# Editing a minibinder against a DUF5615 domain-containing protein

Our target was a bacterial DUF5615 domain-containing protein.

Target sequence: MHKLLFDNNISHRVLSKIADIFPNSLHVMLKNLDESTDLEVWRYAKIHGFAIVTKDSDFNDLAIYRGIPPKIIWIKLGNCKVDAIATVLRENYESIIEFLDDEVSAILEI

Starting minibinder: NNPSGKLSPEERALSPMRRIRLYALLIRLLAERMVKKGYALNDPDFQAAVEELERGAETGDKEAFKAAVERVRAFVKKKAGPYFEQ

Here is the predicted structure of the unmutated complex.
């Protein structure tokens, strides 16, 4: 099943709020990746089958240069609380799954 | 941004077409940043590959888009590989 790796610019508290829809998801701090380079996080996600969720545009360049997987879910809600991120993920669950299964899409902007 | 607050999160997460158009835009922005850093991602052959990618994104032709993406990625690797492989 699809699982998400949350970048350090999203609160780790998101995990408990989406556990019912993405139960195998992780946050970079839980794997000691919170001080790692974007490339190291990207490689971890590729090896372990995660899609990356981030507020930063830096992973978009990696997706362009190195291809997919992993896919990037790019959160553009601006200044928002973790509940808003969880709500967007939940309310867009079907679209996110379609994106993750799509053969050509590398980046989903939410 | 949703100033009216009327768009559902589903509408913002949007059609496969918008995802393809976003990717084409991000490639163009990446190339502009690389040119400013001194990498030759502004030559005519690269520009032609990006134009093919943008046309594929505008038409929704997934096979043309995939082919153009691979061509663009090959150019980025050839011209700016040292930047990305450090």
């Amino acid at each position: 099943m699809h699982k998400l790796l949350f970048d350090n610019n999203i609160s780790h508290r998101v995990l408990s709020k989406i556990a019912d829809i993405f139960p195998n998801s992780l946050h970079v701090m839980l794997k000691n990746l919170d001080e790692s380079t974007d490339l190291e996080v990207w490689r971890y996600a590729k090896i372990h089958g995660f899609a990356i969720v981030t507020k930063d545009s830096d992973f978009n360049d990696l997706a362009i240069y190195r291809g997919i997987p992993p896919k990037i879910i790019w959160i553009k809600l601006g200044n928002c609380k973790v509940d808003a991120i969880a709500t967007v993920l939940r309310e867009n669950y079907e679209s996110i799954i379609e994106f993750l299964d799509d053969e050509v899409s590398a980046i989903l902007e939410i | 941004n949703n100033p009216s607050g009327k768009l559902s999160p589903e509408e913002r997460a949007l059609s496969p077409m918008r995802r393809i158009r976003l990717y084409a835009l991000l490639i163009r922005l990446l190339a502009e940043r690389m040119v400013k850093k001194g990498y030759a991602l502004n030559d005519p052959d690269f520009q032609a590959a990006v134009e093919e990618l943008e046309r594929g994104a505008e038409t929704g032709d997934k096979e043309a888009f995939k082919a153009a993406v691979e061509r663009v990625r090959a150019f980025v690797k050839k011209k700016a590989g040292p930047y990305f492989e450090q």

Nothing here was measured in a lab: every structure and every outcome was a computer prediction.

## L30S

Let's begin with L30S, which gave a poorer predicted binder than the current lead, our starting design. Leu30, on the binder's first helix, had rested against the target's Ile64. Serine gave up that contact, touching target Tyr65 instead and hydrogen bonding to both it and Asp61. Nearby contacts rearranged too, and binder Tyr23 also left Ile64. The new hydrogen bonds apparently did not repay the lost nonpolar packing, and leucine stayed.

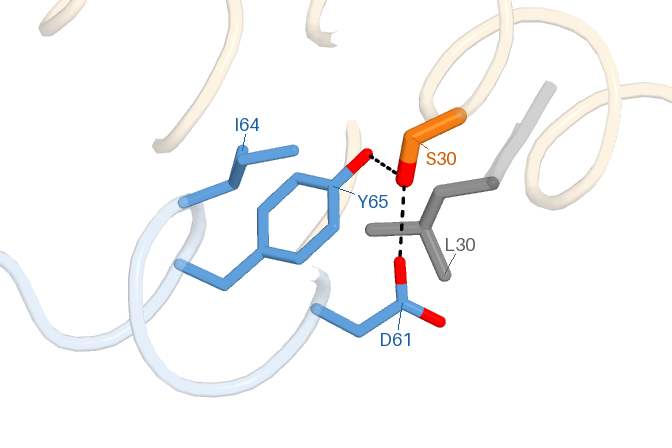
L30S is shown with the old side chain in gray, the new one in orange, and target Asp61, Ile64 and Tyr65 in blue. In every panel, a dashed line is a polar contact in that particular model; a bond that most other predictions lack is treated as absent in the text.

## R73K

R73K, on the binder's third helix, was predicted to weaken binding greatly. Arg73 had lain against target Tyr65 and Arg66 while hydrogen bonding to the backbone of Tyr65. With lysine, the model could not place the binder reliably. Notice that both side chains are positive, which suggests that what mattered was arginine's reach and its flat guanidinium group, with several hydrogen bond donors.

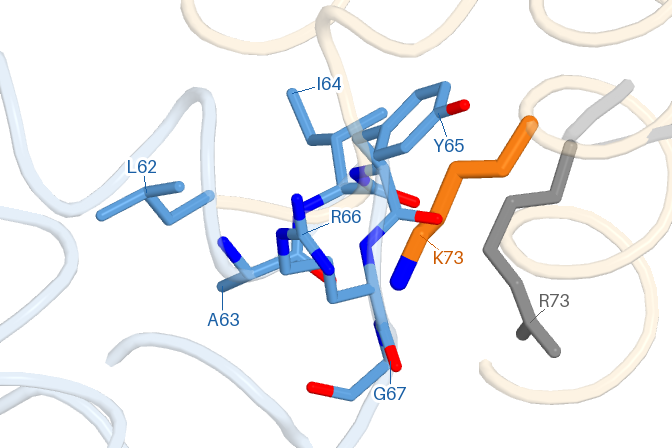
The R73K variant is laid onto the earlier design's pose, beside target residues Leu62 through Gly67.

## R19L and F84I

Our model estimated that R19L and F84I together sharply diminished binding. On the binder's first helix, Arg19 had touched target Phe99, Ser105 and Leu108, with a hydrogen bond to Ser105. On the third, Phe84 had leaned on target Tyr65. No dependable arrangement emerged for this design. It removed a hydrogen bond donor and an aromatic ring at once, so we could not divide the blame.

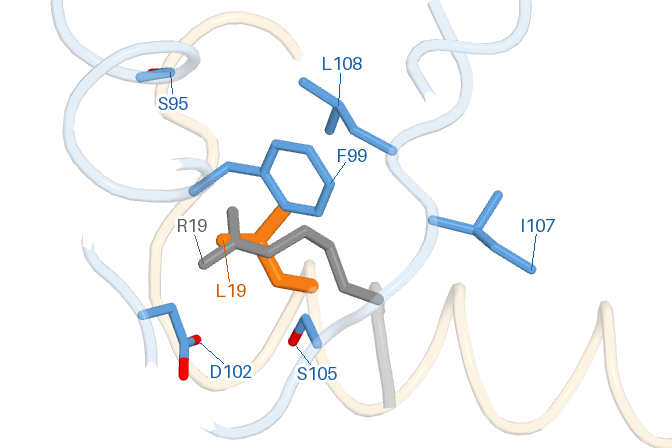
R19L is shown among target residues including Phe99, Ser105 and Leu108.

## R73S

With R73S in place, the binder fell far below the current lead in the prediction, and its position on the target became uncertain. Serine can donate a hydrogen bond, but it was probably much too short to reach the backbone of target Tyr65, or to replace arginine's packing against Tyr65 and Arg66.

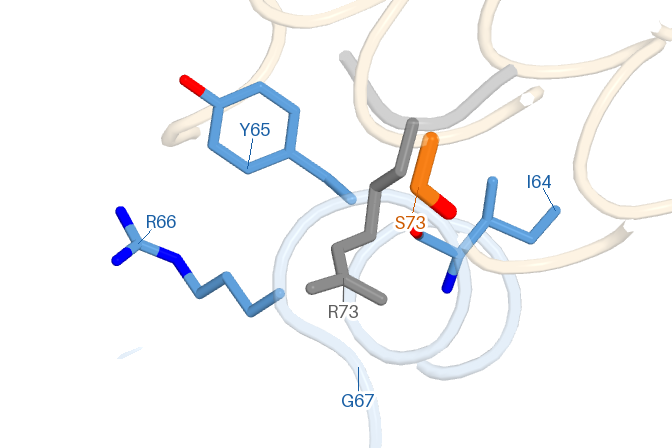
The R73S variant is overlaid on the earlier design's pose, with target Ile64, Tyr65, Arg66 and Gly67.

## L22Y

With L22Y, the modelled complex seemed much more loosely bound. Leu22, on the binder's first helix, had sat against target Glu109. Tyrosine kept that contact, added a hydrogen bond to it and reached target Trp74, while binder Ile20 picked up target Val104. These gains did not explain the result. Perhaps the larger ring fitted awkwardly, but in any case, more contacts did not mean a better design.

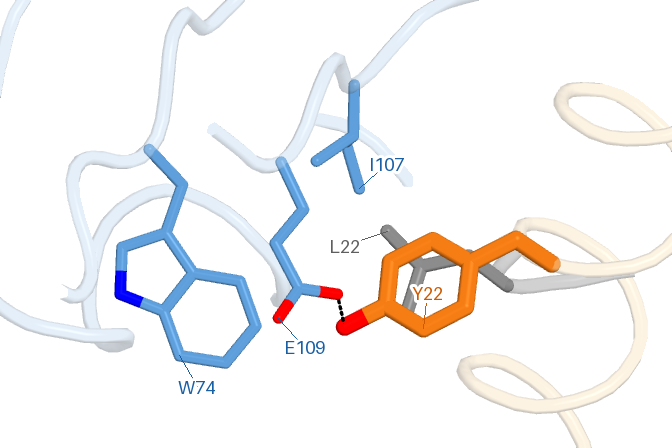
L22Y appears beside target Trp74, Ile107 and Glu109.

## R12M

R12M gave a binder predicted to be on par with the current lead. Neither arginine nor methionine held a lasting contact with the target from this spot on the first helix, which may be why removing the charge mattered so little in this design. The edit was not carried forward.

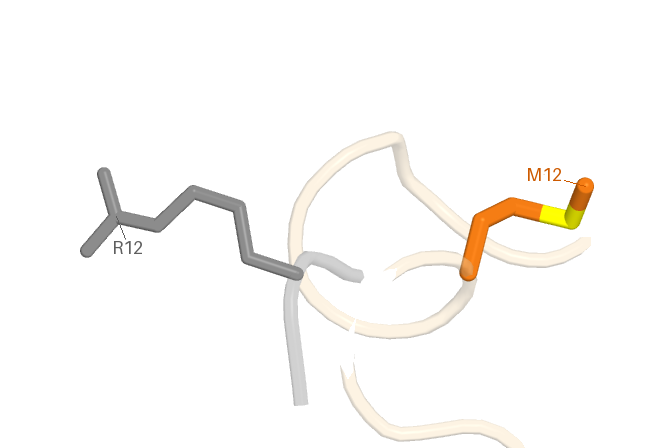
R12M is shown with the old binder laid onto the new pose and no target residue close enough to draw.

## I27V

I27V was predicted to strengthen binding. Valine, one carbon smaller than isoleucine, kept this first-helix position against target Ile64. The contacts changed elsewhere: binder Arg19 gained a salt bridge to target Glu98, and binder Arg73 gained a hydrogen bond to the backbone of target Arg66. Meanwhile, binder Tyr23 and Arg73 lost their packing against target Ile107 and Tyr65, respectively. The smaller side chain may have let the helices settle more favorably. This design became the current lead.

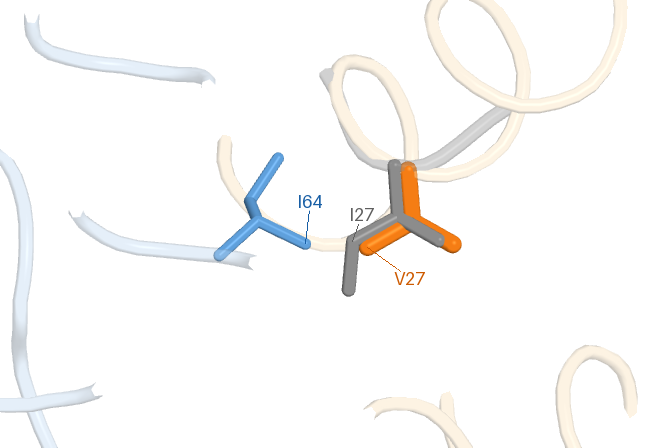
I27V is shown next to target Ile64.

## R73E and E85Y

Our model estimated that R73E with E85Y, both on the third helix, diminished binding severely. In the current lead, Arg73 had hydrogen bonded to the backbone of target Ile64, Tyr65 and Arg66, while binder Glu85 had touched Tyr65 and hydrogen bonded to it. The edited binder found no convincing placement. Both edits disturbed the same target patch, and this design alone could not separate their effects.

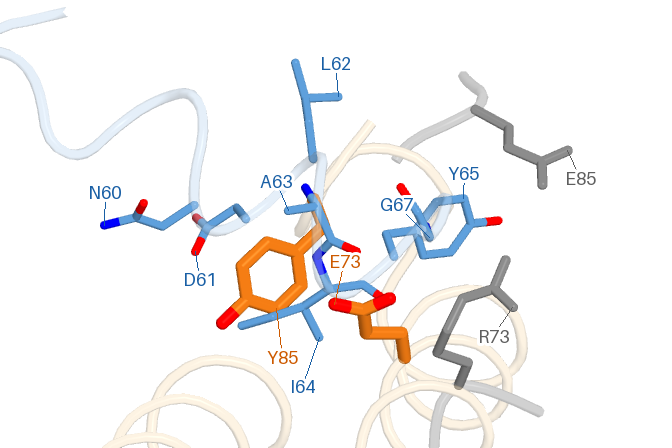
The variant with R73E and E85Y is laid onto the earlier design's pose, near target residues including Ile64, Tyr65 and Gly67.

## E85V

With E85V alone in place, the binder was computed to underperform the current lead by a wide margin. The structure was too uncertain for us to read new contacts. Valine is short and nonpolar, and its side chain cannot make glutamate's hydrogen bond to target Tyr65. That bond plausibly helped secure the end of the binder's third helix.

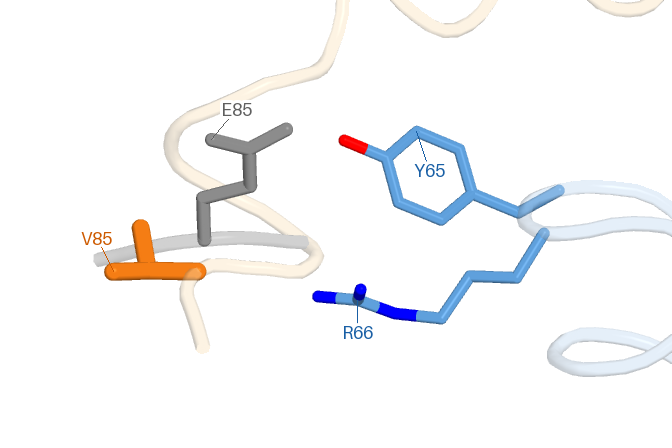
E85V is shown with target Tyr65 and Arg66.

## R73E

With R73E by itself, the predicted complex seemed far more loosely bound, and had no trustworthy geometry. So this edit was damaging even without E85Y. Backbone carbonyls, like those of target Ile64, Tyr65 and Arg66, need hydrogen bond donors, and a charged glutamate offers only acceptors. Lysine, serine and glutamate had now all fared badly here, pointing to a need for arginine's particular combination of length and donors.

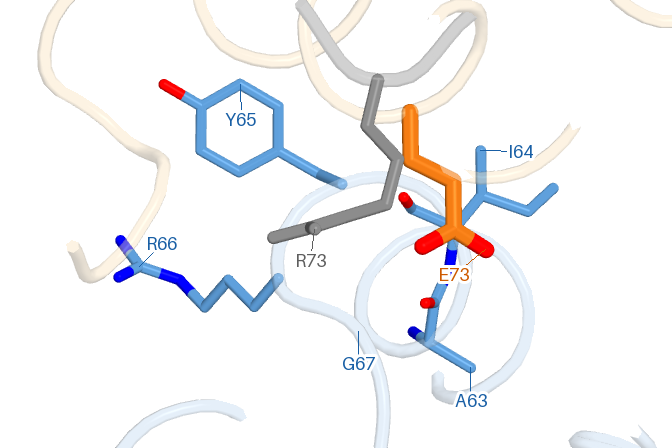
The R73E variant is superimposed on the earlier design's pose, alongside target Ala63 through Gly67.

## L22H and L26K

L22H and L26K together gave what was expected to be a much poorer binder than the current lead. On the first helix, Leu22 had touched target Glu109, and Leu26 had nestled against target Asn60 and Ile107. Afterwards, the model could not settle on a bound arrangement. Burying a lysine's charge may have been costly, although the histidine could also have contributed.

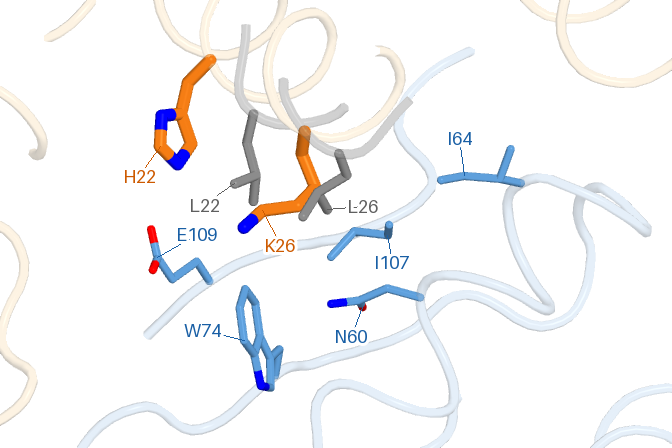
The variant with L22H and L26K is laid onto the earlier design's pose, near target residues including Asn60, Trp74, Ile107 and Glu109.

## K77W

K77W weakened predicted binding. Lys77, on the binder's third helix, had rested on target Tyr65, and tryptophan touched both Tyr65 and Arg66. But consider binder Arg73, one helical turn away. Although it gained packing against Tyr65, it lost its contact with target Ile64 and its hydrogen bonds to the backbone of Tyr65 and Arg66. The bulky ring seemed to have disturbed a more valuable neighbor, and lysine stayed.

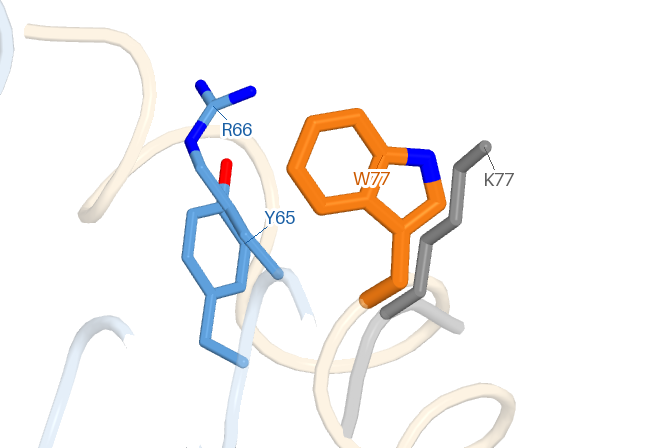
K77W appears beside target Tyr65 and Arg66.

## P16A

Our model estimated that P16A boosted binding. Pro16, in the binder's first helix, had only grazed target Glu98, and alanine made no persistent contact at all. However, binder Leu7 now met target Ser95, and binder Arg12 met Glu98. Proline lacks the backbone hydrogen that helices use for bonding, so alanine may have relaxed the helix and brought these earlier residues toward the target. This design, which also carried I27V, became the current lead.

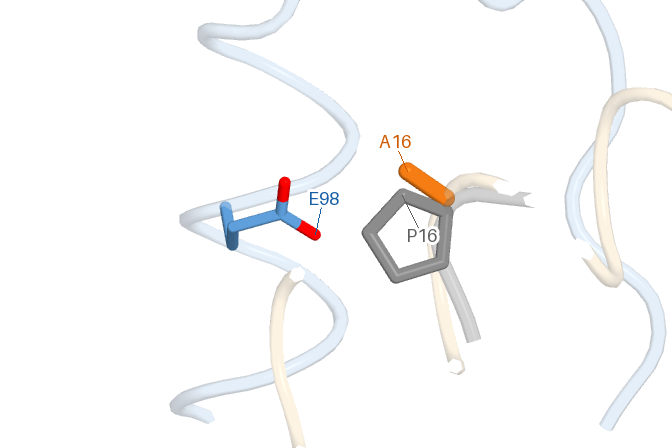
P16A is shown with target Glu98.

## N1H

With N1H in place, the binder roughly matched the current lead in predicted binding. This position lay at the tip of the binder's opening loop, where neither asparagine nor histidine engaged the target consistently. Binder Leu7 exchanged target Ser95 for Glu98, apparently an even trade, and the edit was not kept.

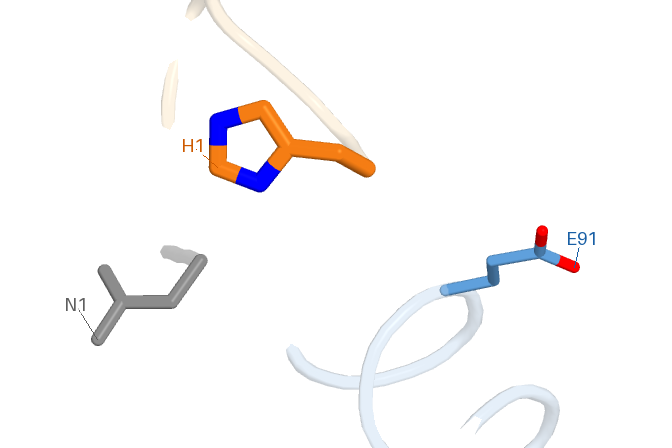
N1H is shown with target Glu91, the old binder being laid onto the new pose.

## S15L and I20M

With S15L and I20M, both on the first helix, the modelled complex seemed more tightly bound. Binder Ser15 had brushed target Glu98, and leucine brushed both Ser95 and Glu98. Binder Ile20 had held no regular contact, whereas methionine just reached target Val104. Binder Leu7 also moved from Ser95 to Glu98. Extra nonpolar surface at the rim may have helped, but these contacts were faint, and neither edit was tested alone. Both were carried into the current lead.

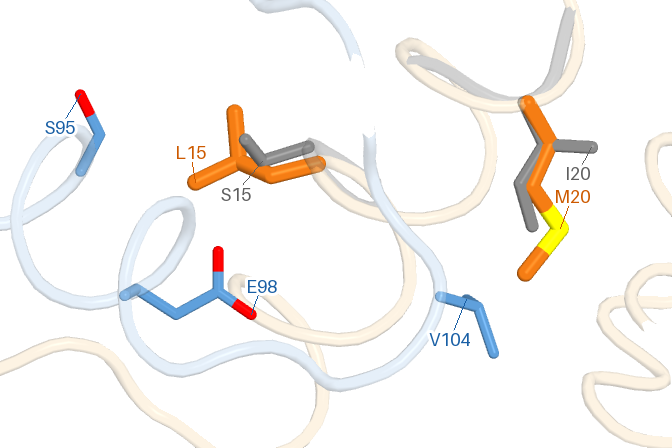
S15L and I20M are shown with target Ser95, Glu98 and Val104.

## R19L and A67K

R19L with A67K made a far poorer predicted binder than the current lead, one that could not be positioned with any certainty. Leucine could supply neither Arg19's salt bridge to target Glu98 nor its hydrogen bond to target Ser105. Ala67, on the binder's third helix, had made no stable target contact. Since both designs containing R19L had fallen steeply, it was the likelier cause, though neither isolated it.

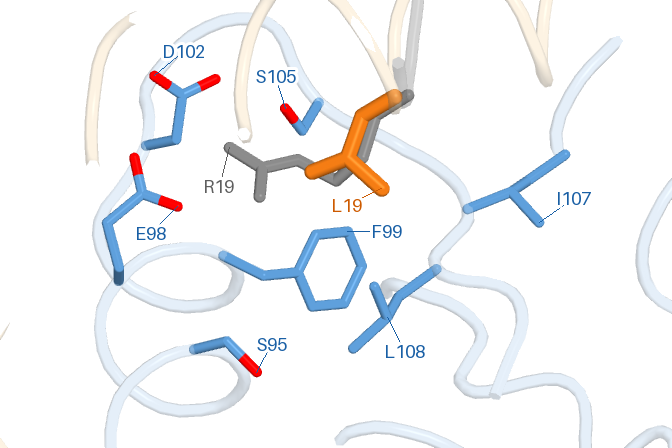
R19L is shown with the variant laid onto the earlier design's pose, among target residues including Glu98, Phe99, Ser105 and Leu108.

## L30Q

L30Q was predicted to weaken binding. Like leucine, glutamine touched target Ile64, and it added hydrogen bonds to the side chain and backbone of target Asp61. Elsewhere, binder Glu85 lost a salt bridge that the current lead made with target Arg66. Recall that serine here had also gained hydrogen bonds and fared worse. Polar groups must shed water to enter an interface, and that cost may explain why leucine beat both.

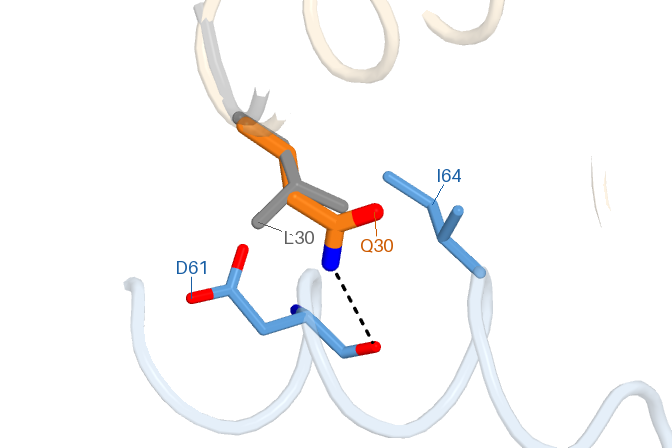
L30Q appears next to target Asp61 and Ile64.

## Y23R

Our model estimated that Y23R diminished binding. Tyr23, on the binder's first helix, had lain against target Ile64 and Ala106. Arginine replaced that packing with a hydrogen bond to the backbone of target Val104. On the third helix, binder Arg73 lost its hold on Ile64, and binder Glu85 lost its salt bridge to target Arg66. The aromatic ring may therefore have helped seat both helices, and tyrosine stayed.

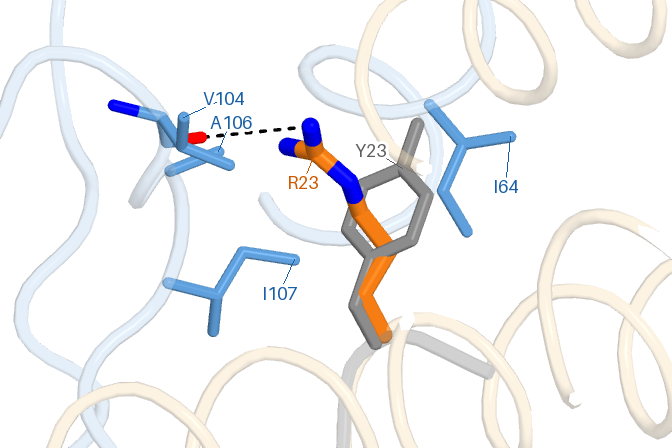
Y23R is shown among target Ile64, Val104, Ala106 and Ile107.

## L26D and R33L

With L26D and R33L in its first helix, the binder was predicted to fall far short of the current lead, and it shifted on the target. Leu26 had fitted against target Asn60, Trp74 and Ile107, whereas aspartate put a negative charge near the target's similarly charged Glu109. Arg33 had formed a salt bridge with target Asp61, whereas leucine found no lasting partner. Lost packing, repulsion and the missing salt bridge could each have contributed. Neither edit was kept.

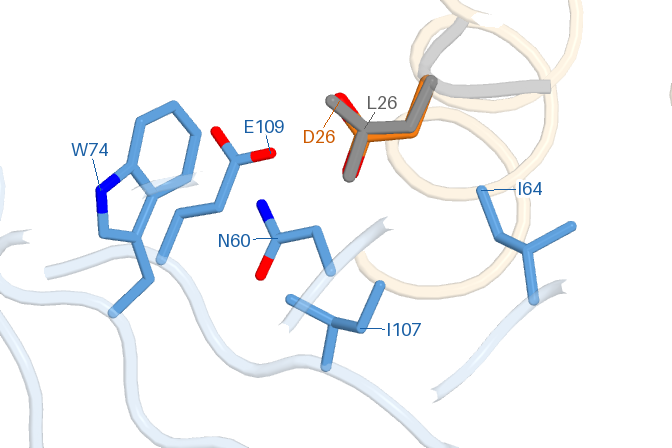
L26D is shown with target Asn60, Ile64, Trp74, Ile107 and Glu109.

## The final design: S15L, P16A, I20M and I27V

The best design overall combined I27V, P16A, S15L and I20M, and its predicted binding was far better than that of the start, with a confidently modelled interface.

Final sequence: NNPSGKLSPEERALLAMRRMRLYALLVRLLAERMVKKGYALNDPDFQAAVEELERGAETGDKEAFKAAVERVRAFVKKKAGPYFEQ

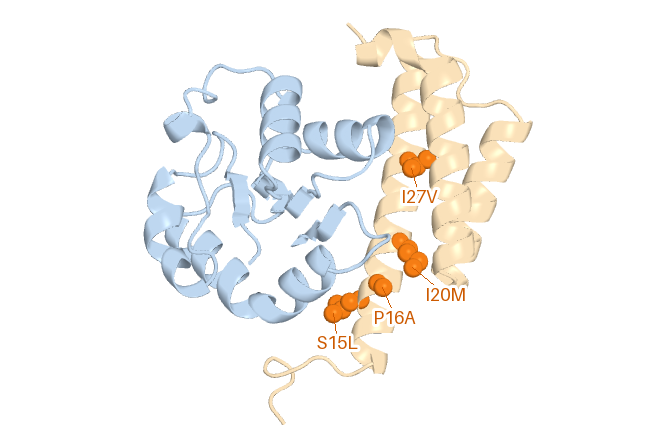
The whole final complex is shown with the target in pale blue, the binder in pale orange, and the side chains that differ from the start as orange spheres.

## What this target wants from a binder

So what did the predictions favor? On the binder's third helix, they favored arginine at position 73, donating hydrogen bonds to the target backbone from Ile64 to Arg66. Even lysine was no substitute. They also favored glutamate at 85, paired with target Tyr65 and Arg66, while binder Val76, Lys77 and Phe84 gathered around that same tyrosine.

Along the first helix, they favored packing side chains of the appropriate size: leucines at 22 and 30, tyrosine at 23, and valine over isoleucine at 27, the last three all meeting target Ile64. The best design also kept Leu26 against target Trp74 and Ile107, and Arg19 and Arg33 in salt bridges with target Glu98 and Asp61, though these binder positions were changed only in paired edits. At the rim, the predictions preferred alanine to proline at 16, and favored Leu15 and Met20 as a pair.

What they argued against was replacing Arg73 or Glu85, putting polar or charged side chains where the binder's leucines and Tyr23 packed, and adding bulky rings at 22 or 77. Several of those edits gained hydrogen bonds or contacts and still lowered predicted binding. The predictions favored keeping the main contacts intact and adjusting the fit around them.